Side-chain substitutions in an antibody Fv directed at a DUF4258 protein

The target was a bacterial DUF4258 domain-containing protein.

Target sequence: MRLLHDYQGVPIRLTDERLNHILEHPEMVGLEGVIGETLSQPETVLGSISDPDAHLYYRLYTATLVGEKYLCVVVKFGQEDAFVVTA

Starting Fv, numbered sequentially along each chain: VH: EVQLVESGGGLVQPGRSLRLSCTTSGFTSSDSKDSWFRQAPGKGLEWVGFIKSISGGGTAEYAAFVKGRFTISRDDSRSIAYLQMTSLKPEDTAVYYCSRKHYYGRNKDYWGQGTLVTVSS VL: DILMTQTPLSLSVTPGQPASISCKSSQSHPKYKPIIDIYWYLQKPGQSPQLLIYEVSRRASGVPERFSGSGSGTDFTLKIRRVEAEDVGVYYCMQKQVNTYTFGQGTKVEIK

The predicted pose of the binder on its target:
């Protein structure tokens, strides 16, 4: 279990289970720290159309081997917490 | 039932200090941002500043017009937030409101009834 | 440093008629510009402000369906489909930034 903070200082949980699901994608291996950076320094934050309690944090990364890529971190807000769903 | 009650307002001479208190009750969690707003007679709402709970980093932010004259603090063991005002000017005359917003309760915030501060000779 | 400009500043409405209030943000260059950071408040005569709309378009708890919010970028709108007598007061838009909150000037709504 990890506690991250978004750009407004809101505590956001990242469970080991959800981190493991994210890292099942080969492109996400070694990118644990980039999730935290995307939450704390997003370029934009959007509300989900399909889930009013989900927010999408986007950040562009320009120094990859194949050029520019966006990372999208999805956060679900409950009444007493918030947590990362996927990335 | 959540309640916020401001106190400490009154008449004060320019250049003096005044401390406002905001007593909160009915909250089950301190994961929140406590804000101070003000409204001069006949004018619009204006943000003064806020303080975050420790879980949100414990930091405070202030509007530019404060210029170091006001300090916001909170004492979670007593469920009180404070606005310490110094070097008061006549333009600080306003009704001061405290407001609390839980980090995760996005569909509701809570406001006190306001307390009047009058800065006049 | 953001300015929020509301139009109109005053509005007289016949009961049962619609009302529309515009709010425009001056911010044009932020690296982080969450679209979800616009709020609308109503301050009825003699009362504290009350939240009507959060995150641009979502109605706060207990707010009637006649109120709706919309907008994107720098332009935002509050609509009241059919104004009722209890809707009189001053409406404020507010933008929440990382470390500041900024209100518009307010729009006074009264019954004609």
């Amino acid at each position: 279990m990890r506690l991250l903070h978004d750009y407004q200082g809101v505590p956001i949980r990242l469970t080991d289970e959800r981190l493991n699901h994210i890292l099942e994608h080969p492109e996400m291996v070694g990118l644990e720290g980039v999730i935290g950076e995307t939450l704390s320094q997003p370029e934009t934050v959007l509300g989900s159309i399909s889930d009013p309690d989900a927010h999408l944090y986007y950040r562009l990364y320009t120094a990859t081997l194949v050029g520019e890529k966006y990372l999208c971190v999805v956060v679900k807000f409950g009444q007493e917490d918030a947590f990362v769903v996927t990335a | 039932e959540v309640q916020l009650v401001e106190s400490g307002g009154g008449l004060v001479q320019p250049g003096r200090s005044l401390r406002l208190s905001c007593t909160t009750s009915g909250f089950t969690s301190s994961d929140s941002k406590d804000s101070w707003f003000r409204q001069a007679p006949g004018k619009g709402l204006e943000w003064v500043g806020f303080i975050k709970s420790i879980s949100g980093g414990g930091t405070a932010e202030y509007a530019a017009f404060v210029k170091g004259r006001f300090t916001i603090s909170r004492d979670d063991s007593r469920s009180i937030a404070y606005l310490q005002m110094t070097s008061l000017k006549p333009e600080d005359t306003a009704v001061y409101y405290c407001s609390r917003k839980h980090y995760y309760g996005r569909n509701k915030d809570y406001w006190g009834q306001g307390t009047l501060v009058t800065v006049s000779s | 440093d953001i300015l929020m400009t509301q139009t109109p500043l005053s509005l007289s409405v016949t009961p049962g008629q619609p009302a529309s209030i515009s709010c425009k943000s001056s911010q044009s260059h932020p690296k982080y510009k969450p679209i979800i950071d616009i709020y609308w408040y109503l301050q009825k005569p003699g009362q504290s402000p009350q939240l009507l709309i959060y995150e641009v378009s979502r109605r706060a708890s207990g707010v009637p369906e006649r109120f709706s919010g919309s907008g994107s970028g720098t332009d935002f709108t509050l609509k009241i489909r059919r104004v009722e007598a209890e809707d009189v007061g001053v409406y404020y838009c507010m933008q929440k930034q990382v470390n500041t909150y900024t209100f518009g000037q307010g729009t006074k709504v009264e019954i004609k």

All structures and binding changes described here were predicted by computation, and none was measured.

Variant 1 combined heavy Y104R with light I36V, and predicted affinity decreased. In the starting template, heavy Y104 in CDR-H3 lay against target V10, P11, E80, D81 and A82 and hydrogen-bonded to the P11 backbone. Light I36 in CDR-L1 met target V45, L46 and H55. The variant could not be placed reliably, so its new contacts were unknown.

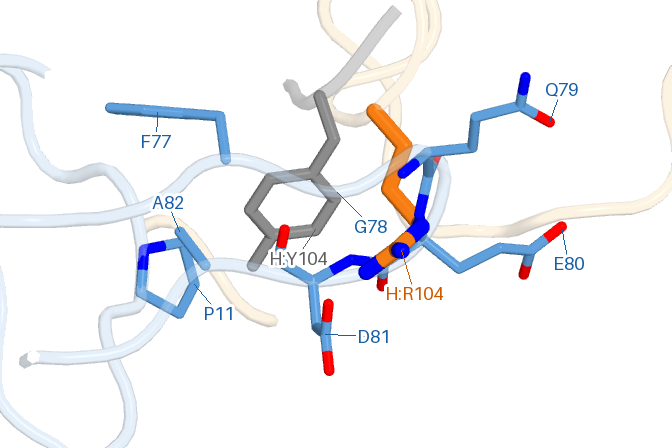
Heavy Y104R overlaid on the template pose near target P11 and F77 to A82, with the old side chain gray, the new one orange and the target blue. In every panel, a dashed line is a polar contact in that particular model; only those that persist from model to model count as bonds in the text.

Heavy G56S and Y104D, in variant 2, gave a predicted loss. Heavy G56 in CDR-H2 had only grazed target G9 and P11. No dependable pose emerged, but aspartate at heavy 104 would remove the ring and could be repelled by target E80 and D81.

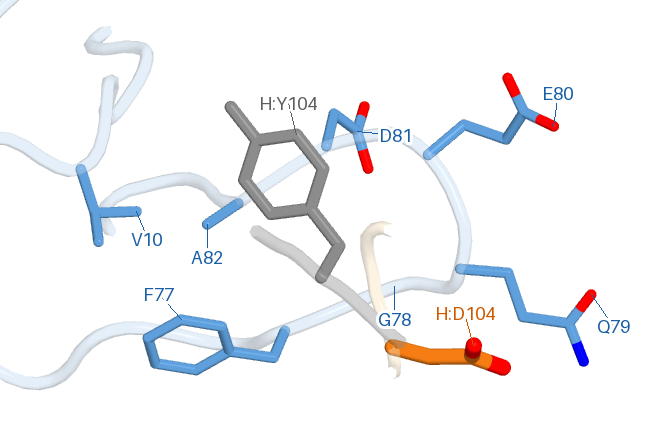
Heavy Y104D overlaid on the template pose near target V10, E80 and D81.

Variant 3 carried heavy T28K, heavy Y104S and light P34I, and its predicted affinity decreased. Heavy T28 had no lasting target contact, whereas light P34 had rested on target Y7 and V45. Serine could hardly cover the surface that heavy Y104 did, although the uncertain pose left the cause open.

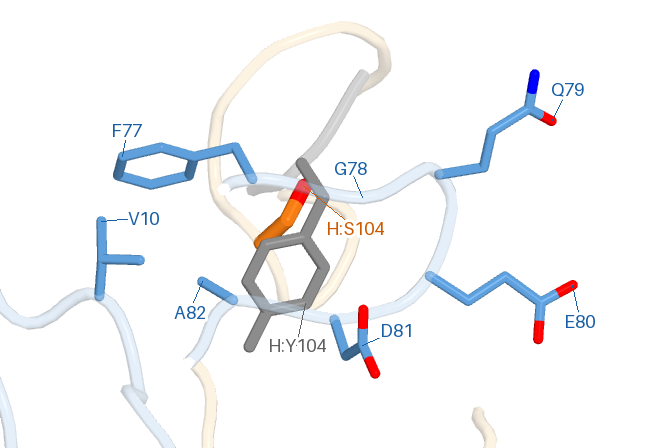
Heavy Y104S with target V10 and F77 to A82.

In variant 4, heavy Y104F, heavy R106Y and light I36N produced a predicted loss. Heavy R106 had formed a salt bridge with target D53, hydrogen-bonded to H55 and the P52 backbone, and leaned on F77. Tyrosine could not supply its charge, and asparagine at light 36 put a polar group where a nonpolar one had packed. Either might have mattered, but the pose was again unresolved.

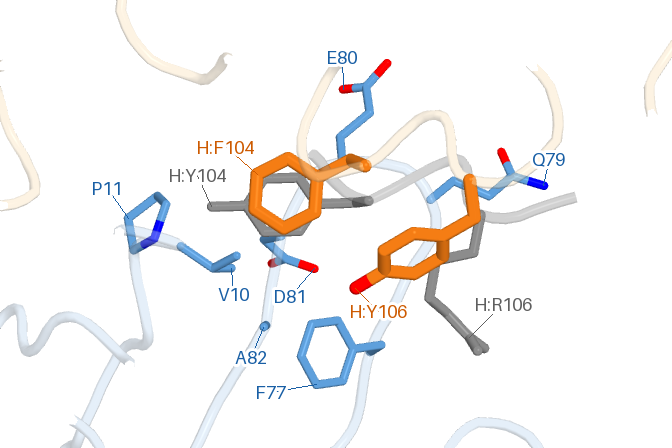
Heavy Y104F and R106Y with target V10, P11, F77 and Q79 to A82.

Heavy Y103N and light Y32H together, in variant 5, decreased predicted affinity. Heavy Y103 had covered target V10 and P11, while light Y32 lay along target Q41, P42 and E43 and hydrogen-bonded to R59. The smaller, more polar replacements may have packed less well, though no trustworthy pose was available to show it.

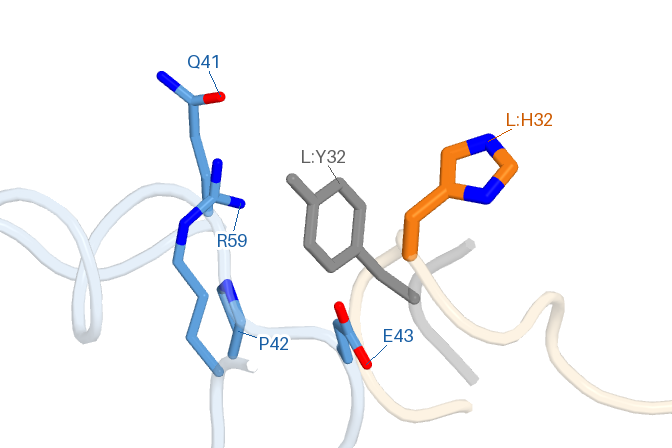
Light Y32H overlaid on the template pose near target Q41, P42, E43 and R59.

Variant 6 joined heavy Y104F to light P30L and K96I, for a predicted gain. Without a hydroxyl, heavy F104 lost the hydrogen bond to target P11, but it kept the tyrosine's packing partners and added F77. Light L30 now brushed target T44, and light 96 gave up a faint contact with target Q8.

The Fv also shifted. Heavy K33 gained a hydrogen bond to target Q8 and heavy K52 settled against target Q8 and G9, while light Y32 left target P42 and light R58 left target P52. No single substitution could be credited, and all three entered the template.

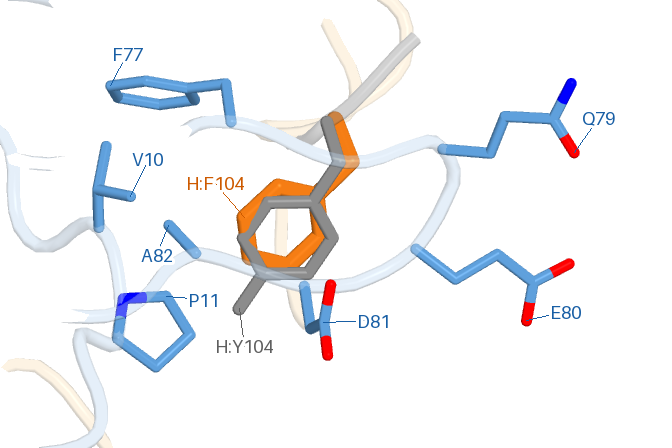
Heavy Y104F with target V10, P11, F77 and Q79 to A82.

Heavy R106G alone, variant 7, caused a large predicted loss. Glycine removed the side chain that had paired with target D53, hydrogen-bonded to H55 and packed against F77. Although no reliable pose remained, the result suggested that this long, positive side chain was an anchor.

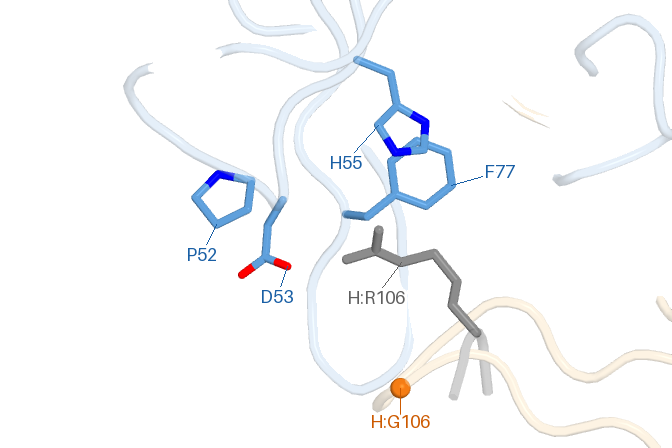
Heavy R106G with target P52, D53, H55 and F77.

With heavy F104H in variant 8, predicted affinity decreased sharply. Histidine stayed against target E80 and D81 and hydrogen-bonded to the E80 backbone, but lost V10, P11, F77 and A82. Heavy Y103 also left target Q8, and heavy R106 lost its bond to target H55. One new hydrogen bond apparently could not replace broad nonpolar packing.

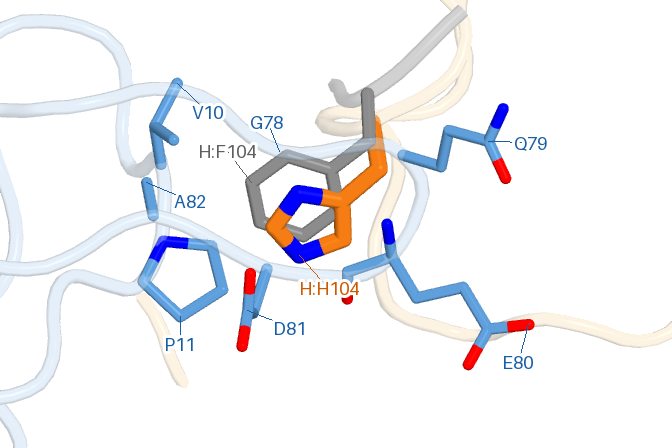
Heavy F104H with target V10, P11, E80, D81 and A82.

Variant 9 paired light P34R with light I36V, and predicted affinity increased. Light R34 kept the contact that proline had made with target I49 in the template and added a backbone-to-backbone hydrogen bond with G47. Proline lacks an amide hydrogen and restricts the chain, so replacing it may have allowed this pairing. The shorter light V36 still packed against target V45, L46 and G47 but no longer against H55. The two effects were not separated, and both substitutions were carried forward.

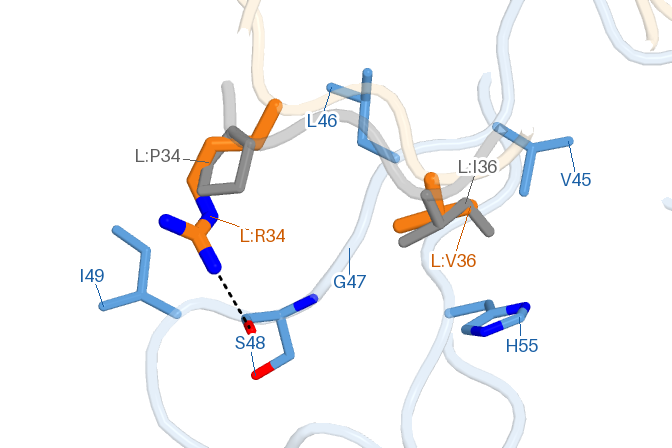
Light I36V and P34R with target V45 to I49 and H55.

Variant 10, heavy G56A, brought a predicted gain and became the template. Glycine had only skimmed target H5 and G9, whereas alanine packed against both, probably because its methyl group filled a small gap. The gain came even though heavy R106 lost its hydrogen bond to target H55.

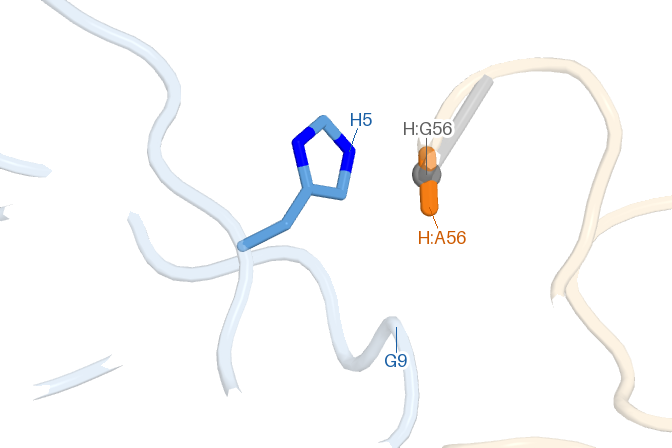
Heavy G56A with target H5 and G9.

Heavy F104G, in variant 11, decreased predicted affinity. The ring's packing against target V10, P11, E80, D81 and A82 gave way to a marginal contact with Q79, and light V36 slipped off target V45. This again pointed to a need for a large hydrophobic ring. The contacts did not explain why histidine had cost more, though the templates differed.

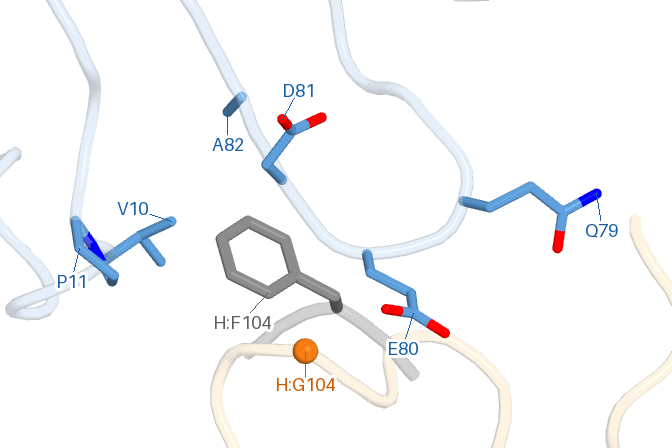
Heavy F104G with target V10, P11 and Q79 to A82.

Variant 12 combined heavy F50A, S53I and F104G, and the predicted loss was large. Heavy A50 could not reach target Q8 as phenylalanine had, and heavy G104 only grazed target P11 and E80. The Fv moved, breaking the contacts of heavy K33 and K52 with target Q8 and of heavy K52 with target G9. Heavy I53 packed against target H5 and G9, where serine had just skirted G9, and light E55 met target H55, but these additions evidently did not compensate.

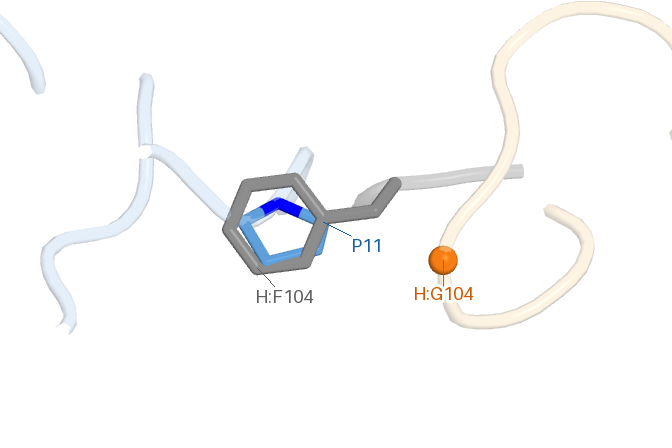
Heavy F104G near target P11, with the template overlaid on the variant's pose.

Light R34P, I35T and D37N, in variant 13, led to a predicted loss. Restoring proline at light 34 removed the backbone bond to target G47 and the packing against I49. Light N37 lacked the hydrogen bond that aspartate had made to target Y7, while light 35 touched the target only weakly before and after. Heavy R106 regained its bond to target H55, but the lost CDR-L1 contacts probably outweighed it.

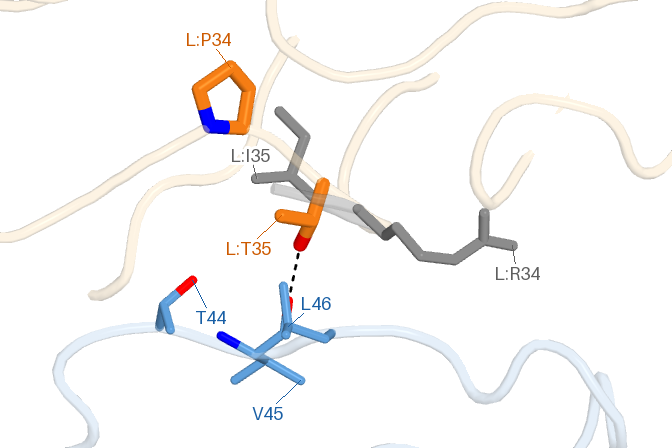
Light R34P and I35T near target T44, V45 and L46, with the template overlaid on the variant's pose.

Predicted affinity decreased steeply in variant 14, which carried heavy F50Y and light R34S. Heavy Y50 traded packing against target Q8 for a hydrogen bond to the Y7 backbone, and heavy R106 again bonded to target H55. Light S34 lost target G47 and I49 and only brushed T44 to L46. Serine has an amide hydrogen, so merely avoiding proline seemed insufficient. Arginine's long side chain may have held the loop in place, although heavy F50Y could also have contributed to the loss.

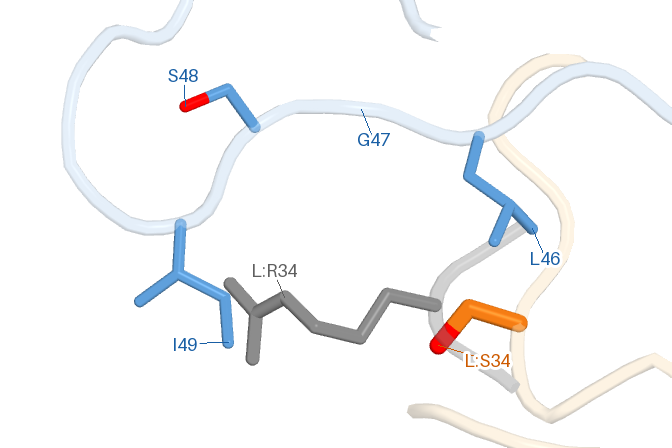
Light R34S with target L46 to I49.

Variant 15, with heavy D31Y and light I96N, showed a large predicted loss. Heavy Y31 packed against target P11, which aspartate had hardly reached, and light 96 remained at the fringe of target Y7 and Q8. These local contacts did not explain the result. Elsewhere, light V36 lost target V45 and H55, and light D37 lost its bond to target Y7. That disturbance of CDR-L1 may have outweighed new hydrogen bonds from heavy R106 to target H55 and from light N99 to the target Y7 backbone.

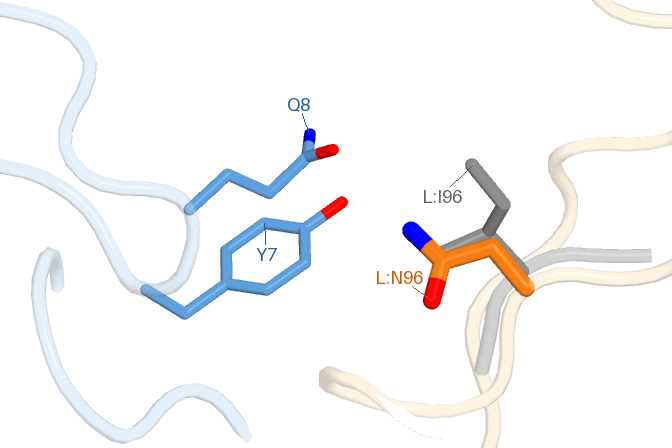
Light I96N with target Y7 and Q8.

The best design was variant 10, carrying heavy G56A and Y104F with light P30L, P34R, I36V and K96I. Its predicted gain over the starting Fv was large, and its modelled interface was moderately confident.

Final Fv: VH: EVQLVESGGGLVQPGRSLRLSCTTSGFTSSDSKDSWFRQAPGKGLEWVGFIKSISAGGTAEYAAFVKGRFTISRDDSRSIAYLQMTSLKPEDTAVYYCSRKHYFGRNKDYWGQGTLVTVSS VL: DILMTQTPLSLSVTPGQPASISCKSSQSHLKYKRIVDIYWYLQKPGQSPQLLIYEVSRRASGVPERFSGSGSGTDFTLKIRRVEAEDVGVYYCMQIQVNTYTFGQGTKVEIK

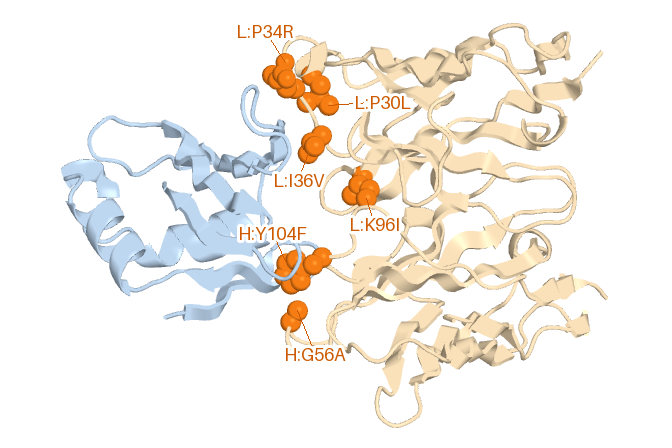
The final complex, with the target pale blue, the Fv pale orange and the substituted side chains as orange spheres.

For this target, the predictions favored phenylalanine at heavy 104, spanning target V10, P11 and E80 to A82, and arginine at heavy 106, beside target D53 and F77. They also favored a methyl group at heavy 56, against target H5 and G9. These three positions had support from single substitutions.

With less certainty, they favored light R34 and a compact, nonpolar light V36 along target V45 to I49, and light D37 bonded to target Y7. The best model also surrounded target Q8 with heavy K33, F50, K52 and Y103 and light Y101. The predictions argued against small or polar residues at heavy 104, glycine at heavy 106 and, tentatively, proline or serine at light 34. Extra hydrogen bonds were not favored when they came at the expense of established packing.